Side-chain changes in a minibinder directed at fucose mutarotase

Fucose mutarotase is an enzyme that interconverts the two anomeric forms of L-fucose. The site considered here consists mostly of loops, with a small contribution from neighbouring strands, and the binder is a helical protein of 94 residues. All structures and changes in binding described below come from computation, and none has been measured.

The target sequence is: MPLNGIPFIISPDLLHTLSSAGHGDEIVLADAHFPTSSVCRGGCKEIRADGCHNIPDLLDAILKLYPLDPYVPHPATVMRVVPNDPLLMSGQDPPIWQRYIEIIKKYYASDDVGHLDRFDFYDQARKSFAVVATGEVAQYGNIIIKKGIVKLES

The starting design is: NPQAELSRKAQSFLEWLAAKVEKAMQSDSPAARDKRAKARRKLLMMLKDRPEDLTPEMIERIASLLRQIDARDGRDGSESREAAEAARRYLRNQ

Backbone model:
């Protein structure tokens, strides 16, 4: 059931997960290529969002209500492109990363993202609070976000 | 205590930023200028968006770093001075 002030793209299960994560916990927004079930075998929470085909829209919706950690070099991290990836032009960053940077800049003083090699990215994802499995088809669309402390408004 | 934790994280982050600025001040390269600009944006965020996490000592340290960056890169310093003054006012009113 939709609620006022909560973007429709955020399911009840996702909303519960976002609110349940502790300060400093990480959540992965995973593209369709990410092996979510295999990664979460070790205990991280698997959230299905197969009907979401656009991680940039999901990220934008999340950041309207979800605080990122302002005091780390990179509160958001993507997976480094593997050498000689045939799906990208030589030297090109995945186009979706610029979308992420633009969205994050709307809410935080950051103009880049962190990068992890594939094995380190998978290791970080296994330790995360949750992995949100989306239908995003872009290559290298996976992004890890780190929760900050929620401020109570006076 | 969440606020004390945020202040400690802010202090550690400021120390990290100060080290990055010090290193970037050694060069006029476009890469060093870009690193100074990135540090400047984070320092301004701390003053403008997060003054409650700062001590008076931190505010003065941030203001000093911003003055150094602005002078090094030939920027008008008015934005940095205004942000520092606003953060000082916030702290006085607490």
């Amino acid at each position: 059931m939709p609620l006022n002030g909560i973007p429709f793209i955020i399911s009840p299960d996702l909303l519960h997960t976002l609110s349940s994560a502790g300060h400093g916990d990480e959540i992965v927004l995973a593209d369709a290529h990410f092996p979510t079930s295999s990664v979460c075998r070790g205990g991280c929470k698997e959230i299905r969002a197969d009907g979401c085909h656009n991680i940039p829209d999901l990220l934008d919706a999340i950041l309207k209500l979800y605080p990122l950690d302002p005091y780390v070099p990179h509160p958001a991290t993507v997976m480094r492109v593997v050498p000689n990836d045939p799906l990208l032009m030589s030297g090109q960053d995945p186009p979706i990363w610029q979308r992420y940077i633009e969205i994050i800049k709307k809410y935080y003083a950051s103009d880049d993202v962190g990068h992890l090699d594939r094995f380190d990215f998978y290791d970080q994802a296994r330790k995360s609070f949750a992995v949100v499995a989306t239908g995003e088809v872009a290559q290298y669309g996976n992004i890890i976000i780190k929760k900050g402390i929620v401020k109570l408004e006076s | 205590n969440p606020q004390a934790e945020l202040s400690r994280k802010a202090q550690s982050f400021l120390e990290w930023l100060a080290a990055k600025v010090e290193k970037a001040m050694q060069s006029d390269s476009p890469a060093a200028r870009d690193k100074r600009a990135k540090a400047r944006r984070k320092l301004l965020m701390m003053l403008k968006d997060r003054p409650e996490d700062l001590t008076p000592e931190m505010i003065e340290r941030i203001a000093s770093l911003l003055r150094q960056i602005d002078a090094r890169d030939g920027r008008d310093g008015s934005e940095s001075r205004e942000a520092a003054e606003a953060a000082r006012r916030y702290l006085r009113n607490q």

On the target, one loop runs through D69, P70, Y71, V72 and P73, another carries Y108, A109 and D111, and a third stretch extends from I149 to L152. Each design is made from, and compared with, the best one so far, called the reference. Initially this is the starting design. Mutations always refer to the binder.

The first design carries P2L, at the beginning of helix 1, where the proline only grazes the target's I149. In the prediction, P2L renders the binder neither more nor less sticky toward the target, and the reference stands. The leucine rests against I149, and the binder's D49 gains a backbone hydrogen bond to the target's K151. Extra contact at this exposed end of the helix apparently counts for little.

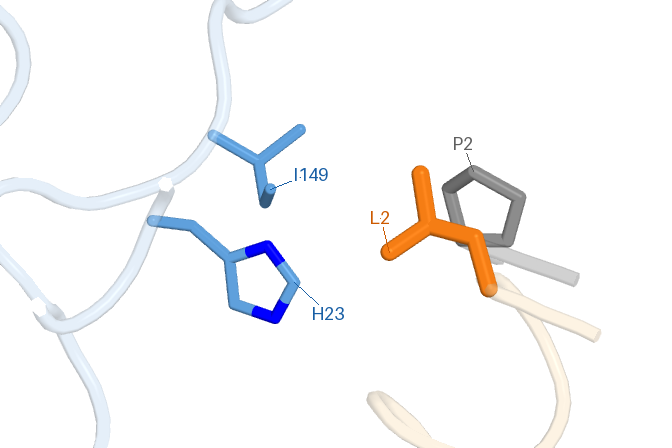
P2L beside the target's H23 and I149, with the old side chain in gray, the new one in orange and target residues in blue. These views use one predicted model apiece and draw its polar contacts as dashes; the text follows the consensus of the predictions, so the two can differ.

K9N alters a helix 1 lysine that forms a salt bridge with the target's D69 and lies against its Y71. I would call K9N neutral for predicted binding, so it is not kept. Asparagine gives up the salt bridge but still touches Y71. The charge pair therefore seems dispensable, perhaps because water competes well for both partners.

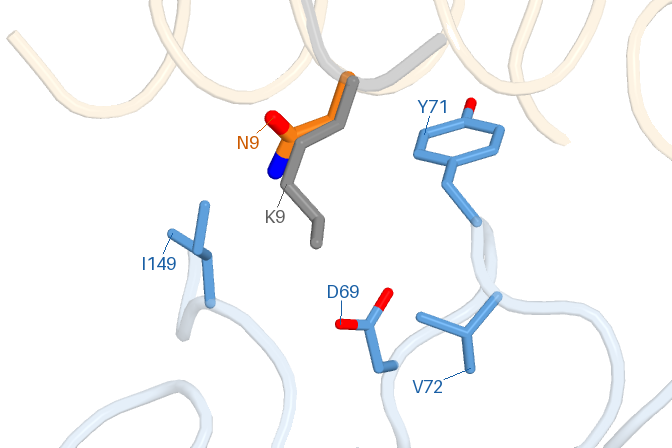
K9N with the target's D69, Y71, V72 and I149.

L6K replaces a helix 1 leucine that sits against the target's Y71 and I149. Our model suggests that L6K greatly hinders recognition of the target, and it is discarded. The complex cannot be placed with confidence, so there are no new contacts to interpret. A plausible explanation is that a charged amine is costly to bury between an aromatic ring and an aliphatic side chain.

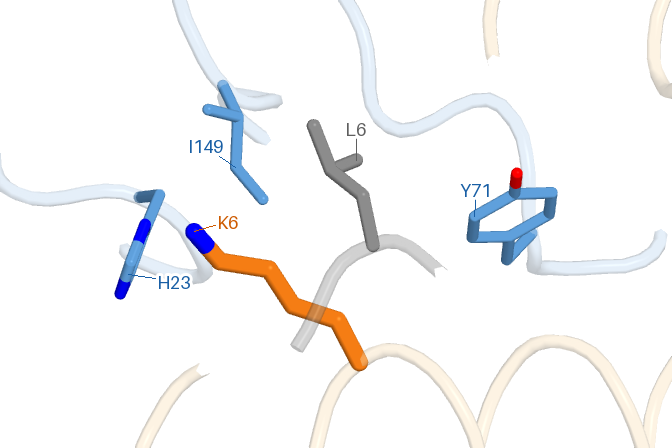
L6K with the target's H23, Y71 and I149.

The next design is W16Y+R50Y+I62M. The binder's W16, in helix 1, touches the target's P73. Its R50, in the loop after helix 2, lies on the target's P70 and Y71 and close to the like charge of K151, while I62 in helix 3 makes no lasting contact. Together the mutations render the binder stickier in the prediction, and this design becomes the reference. Y16 keeps the contact with P73, which the binder's F13 now shares. Y50 lies against P70, Y71 and K151, and M62 stays off the target. Exchanging a repelling charge for an aromatic ring may well help, but no mutation can be credited separately.

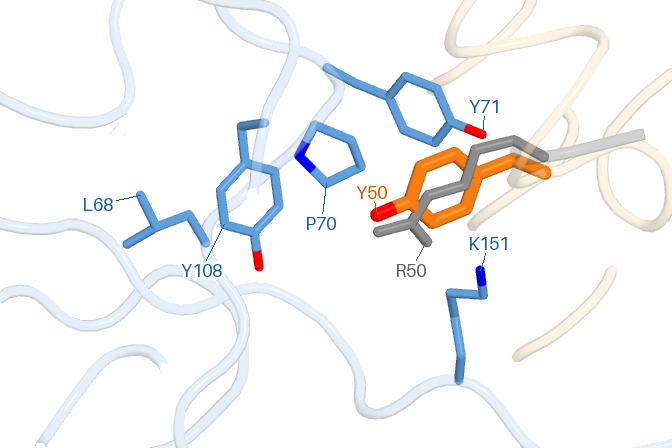
R50Y with the target's L68, P70, Y71, Y108 and K151.

A10K+F13Y+M46F changes residues that all touch the target's Y71, with A10 and F13 in helix 1 and M46 in helix 2. F13 also meets the target's V72 and P73. I would call this combination a heavy loser for predicted binding, and it is dropped. The new side chains retain those contacts, and F46 also reaches the target's P70. However, the binder's L6 leaves the target's I149, and its K9 approaches the like charge of the target's K146. Larger side chains may crowd the space around Y71, although their individual effects are unresolved here.

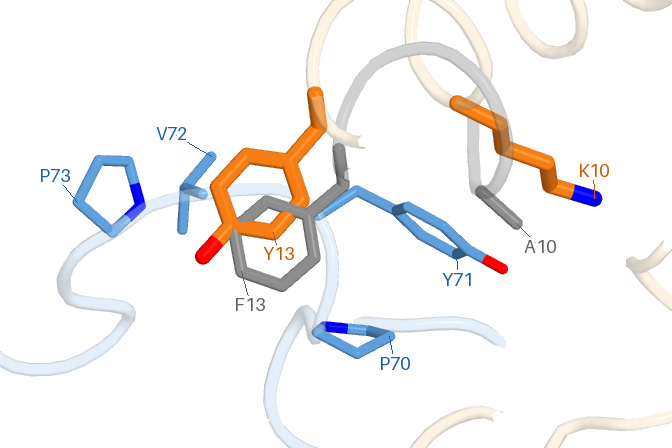
F13Y and A10K with the target's P70, Y71, V72 and P73.

K9Y returns to the lysine that pairs with the target's D69 and touches Y71. Our model suggests that K9Y hinders recognition, so the lysine stays. The tyrosine hydrogen-bonds to D69 and lies against the target's H23, D69 and Y71, while the binder's K42 gains a hydrogen bond to the backbone of the target's V72. These added contacts do not explain the decline. Since asparagine was tolerated on the earlier reference, the bulk of the ring is a likelier cause than the missing charge.

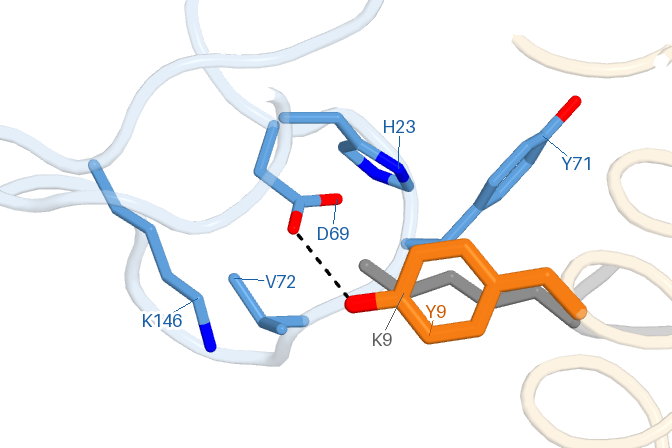
K9Y with the target's H23, D69, Y71, V72 and K146.

K42R concerns a helix 2 lysine that only brushes the target's V72, P73, P75, A109 and S110. As modelled, K42R renders the binder stickier, and it is carried into a new reference. The arginine hydrogen-bonds to the backbone of the target's P70, V72 and P73 and to its Y108, and rests against Y108 and A109. A flat guanidinium group can donate hydrogen bonds across a wider span than a lysine amine, which probably lets it engage the loop's backbone oxygens together and bridge to the neighbouring loop.

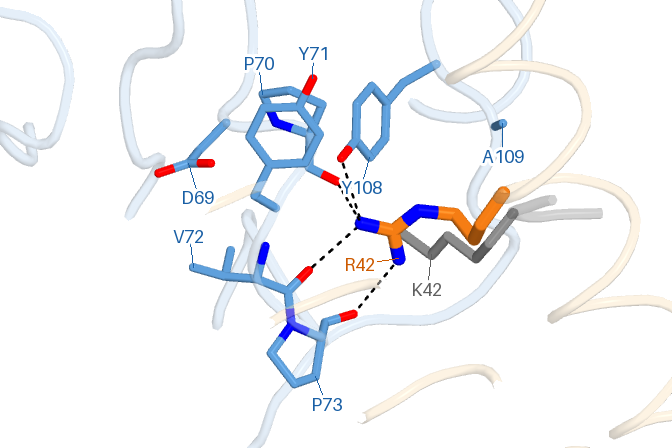
K42R with the target's D69, P70, Y71, V72, P73, Y108 and A109.

F13Y is now made alone, adding a hydroxyl to the ring that sits against the target's Y71, V72 and P73. I would call F13Y a loser for predicted binding by a wide margin, and it is rejected. The ring keeps its neighbours, but the binder's R42 loses its hydrogen bond to the target's P70 and its contact with A109. The hydroxyl may find no room or partner in this snug position and so disturb the arginine. This mutation could be enough to account for the earlier loss with A10K+F13Y+M46F.

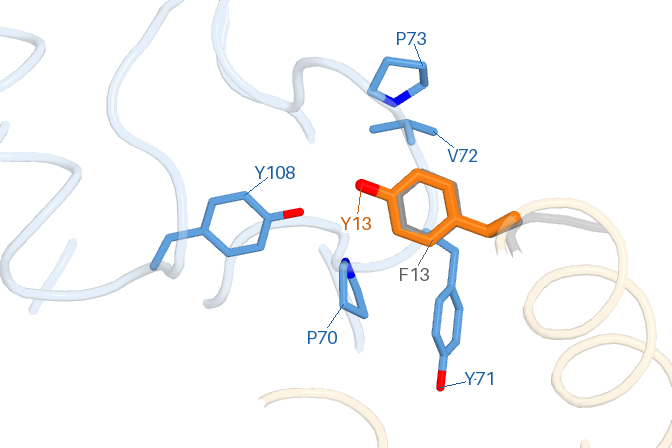
F13Y with the target's P70, Y71, V72, P73 and Y108.

In R41A+R42F+Y50K, the binder's R41 in helix 2 starts out paired with the target's D111. R42 bonds to the target's P70–P73 backbone and Y108, and Y50 lies on its P70 and K151. Our model suggests that these mutations severely hinder recognition, and the reference is unchanged. No reliable arrangement of the complex emerges. Alanine cannot form the salt bridge, phenylalanine's side chain cannot donate hydrogen bonds, and lysine would restore a positive charge near K151, so any of them could contribute.

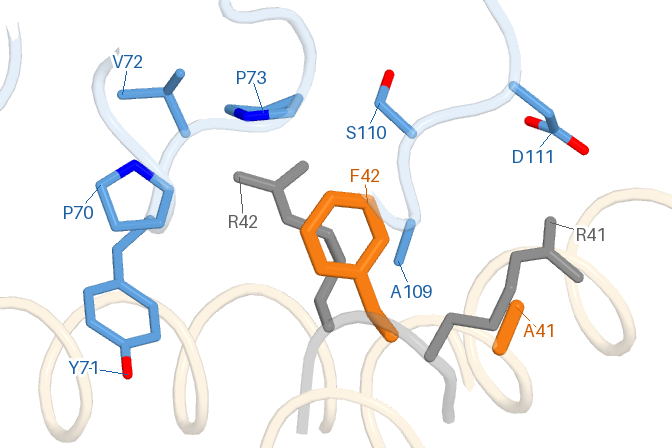
R42F and R41A with the target's P70, Y71, V72, P73, A109, S110 and D111.

E5L+L6F+Y50D involves the binder's E5 in helix 1, which has no persistent contact in this reference, L6, which touches the target's I149, and Y50, which touches its P70 and K151. The combination renders the binder much less sticky in the prediction and is set aside. L5 remains out of contact, and F6 meets I149 and K151. D50 forms a salt bridge with K151 but loses P70. The charge pair may be a poor substitute for the tyrosine's broad surface, though an oversized residue at position 6 could equally be responsible.

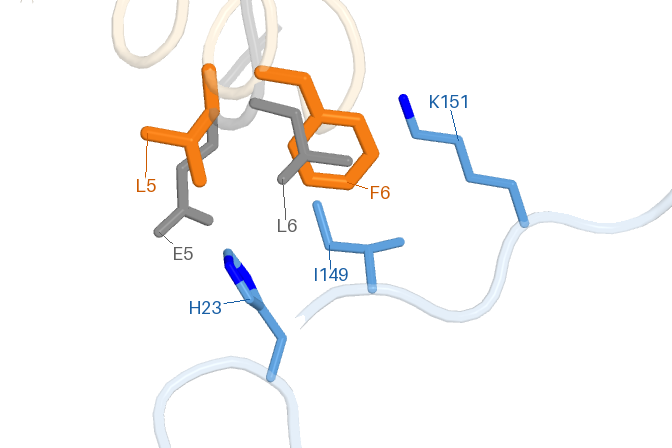
L6F and E5L with the target's H23, I149 and K151.

F13M puts a flexible, nonpolar chain in place of the ring that contacts the target's Y71, V72 and P73. I would call F13M a loser for predicted binding, and phenylalanine is retained. Methionine touches Y71 and V72 but not P73. Elsewhere the binder's K9 loses its salt bridge with the target's D69, R42 leaves the target's A109, and K38 gains contact with the target's D112. Hydrophobicity alone seems insufficient here, and the flat shape of the ring probably matters too.

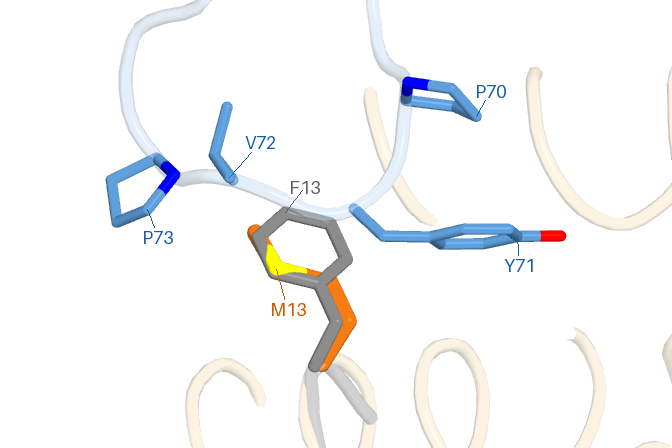
F13M with the target's P70, Y71, V72 and P73.

D53G removes a side chain, in the loop after helix 2, that both touches and hydrogen-bonds to the target's Y71. Our model suggests that D53G enhances recognition, and this design becomes the reference. Y71 now hydrogen-bonds to the binder's backbone at G53 and Y50, and regains contact with the binder's L6. The binder's D49 also forms a backbone-to-backbone hydrogen bond with the target's L152, while K38 loses its salt bridge with the target's D112. Glycine's small size and flexibility probably let the loop settle more closely around Y71 without burying a carboxylate.

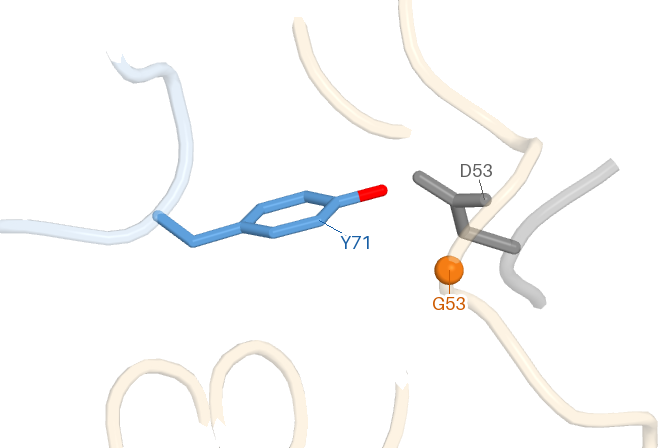
D53G with the target's Y71.

L6V+F13I+L54K changes the binder's L6, which lies on the target's Y71 and I149, F13, which lies on Y71, V72 and P73, and the loop residue L54, which just skims Y71. As modelled, the mutations render the binder far less sticky, and they are not kept. The binder shifts on the target. V6 hardly reaches Y71, I13 loses V72, and K54 has no stable contact. The binder's K9 also loses its salt bridge with the target's D69, and Y50 loses its backbone bond to Y71 and its contact with the target's V150. The shorter, branched side chains may underfill the interface, but the lysine cannot be excluded as a cause.

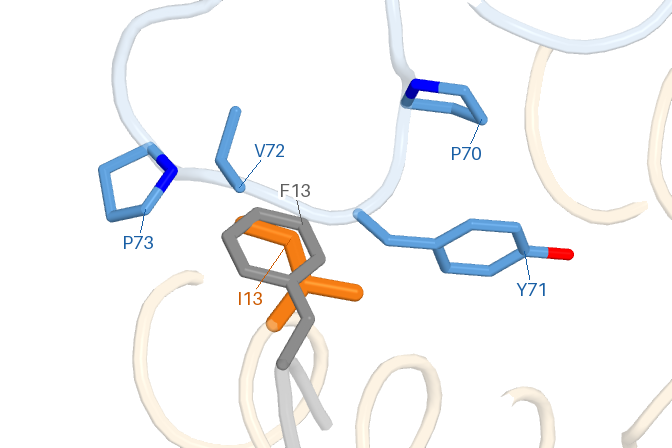
F13I with the target's P70, Y71, V72 and P73.

I59V shortens a helix 3 residue that has no regular contact with the target. I would call I59V neutral for predicted binding, and the reference remains. Valine is likewise out of contact, and so conservative a change presumably leaves the binding face intact.

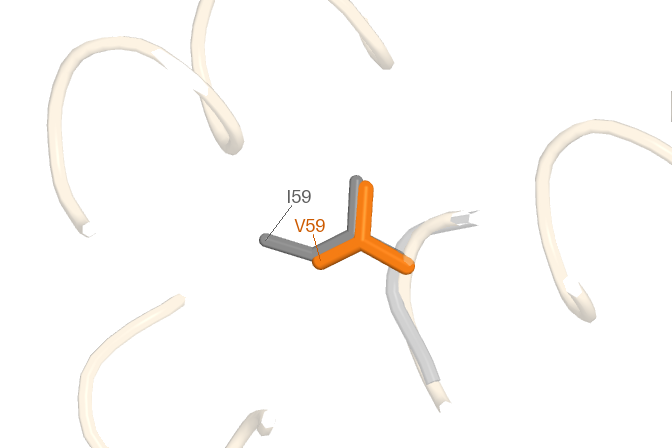
I59V, with no target residue near enough to be drawn.

R42S shortens the side chain that bonds to the backbone of the target's P70, V72 and P73 and to Y108. Our model suggests that R42S strongly hinders recognition, so it is rejected. Serine makes no sustained contact. The binder's Y50 gains contact with the target's Y71 but leaves I149, and D49 loses its hold on the target's K151 and L152. Taken with K42R, this suggests that position 42 needs both reach and a broad hydrogen-bonding group, and that it helps seat distant parts of the interface.

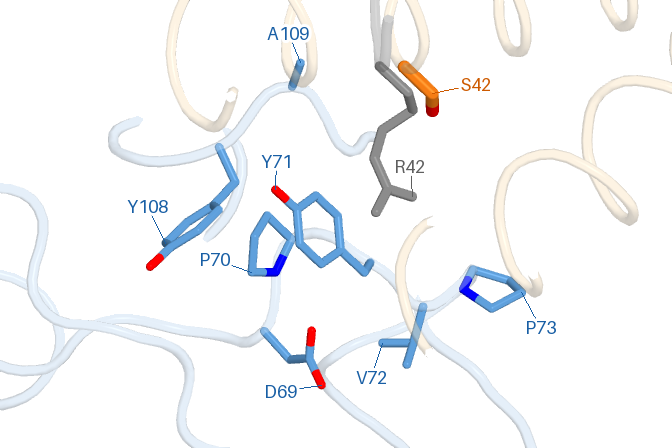
R42S with the target's D69, P70, Y71, V72, P73, Y108 and A109.

F13Y is next made on the reference containing G53, where the phenylalanine still contacts the target's Y71, V72 and P73. In the prediction it renders the binder much less sticky, and it is again discarded. Tyrosine keeps those contacts, and the binder's K38 regains its salt bridge with the target's D112. However, R42 loses its bond to the target's P70 and no longer rests on Y108, and D49 leaves the target's K151. The repeated loss of the P70 bond supports the inference that the hydroxyl interferes with the arginine.

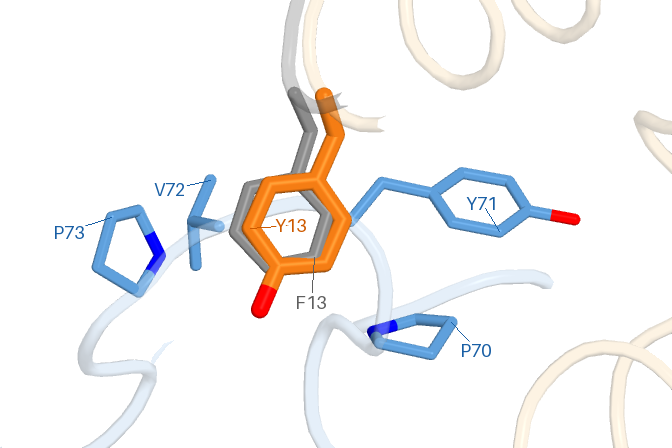
F13Y with the target's P70, Y71, V72 and P73.

The best design overall is W16Y+K42R+R50Y+D53G+I62M. It is predicted to bind far better than the starting design, and its interface is modelled with confidence.

Its sequence is: NPQAELSRKAQSFLEYLAAKVEKAMQSDSPAARDKRAKARRRLLMMLKDYPEGLTPEMIERMASLLRQIDARDGRDGSESREAAEAARRYLRNQ

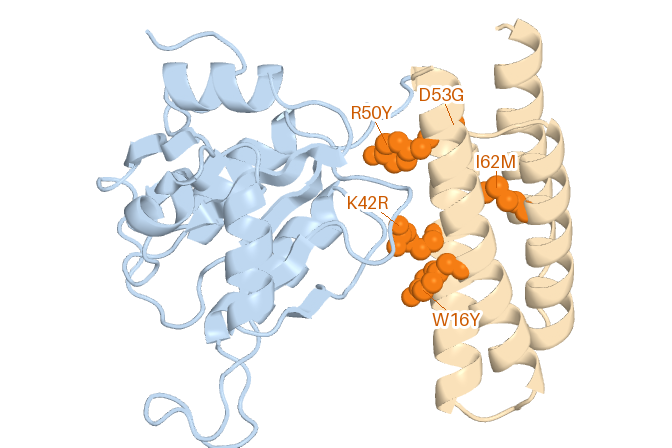
The whole final complex, with the target in pale blue, the binder in pale orange and side chains that differ from the start as orange spheres.

The predictions favor a binder that encloses the target's Y71 and engages the backbone around it. Binder positions 13 and 42 matter most clearly. Position 13 prefers phenylalanine, flat and nonpolar, against the target's Y71, V72 and P73, while position 42 prefers arginine, bonding to that loop and to Y108. Leucine at position 6 suits the surface between the target's Y71 and I149, with the binder's A10 and M46 completing the surroundings of Y71. Glycine is favored at position 53, where the binder's backbone meets Y71. Tyrosine at position 50, spanning the target's P70 and I149–K151, and tyrosine at position 16, on P73, belong to the favored design, although neither was tested alone.

The predictions disfavor lysine at position 6, tyrosine at position 9, a hydroxyl or flexible chain at position 13, and a short side chain at position 42. Salt bridges from the binder's K9 to the target's D69, and from K38 and R41 to the target's D111, are present in the final model, but the one at K9 appears optional and the others were not tested separately. Added contacts are no guarantee of better predicted binding on this target, where close fit around Y71 and hydrogen bonds to the loop backbone appear to count for more.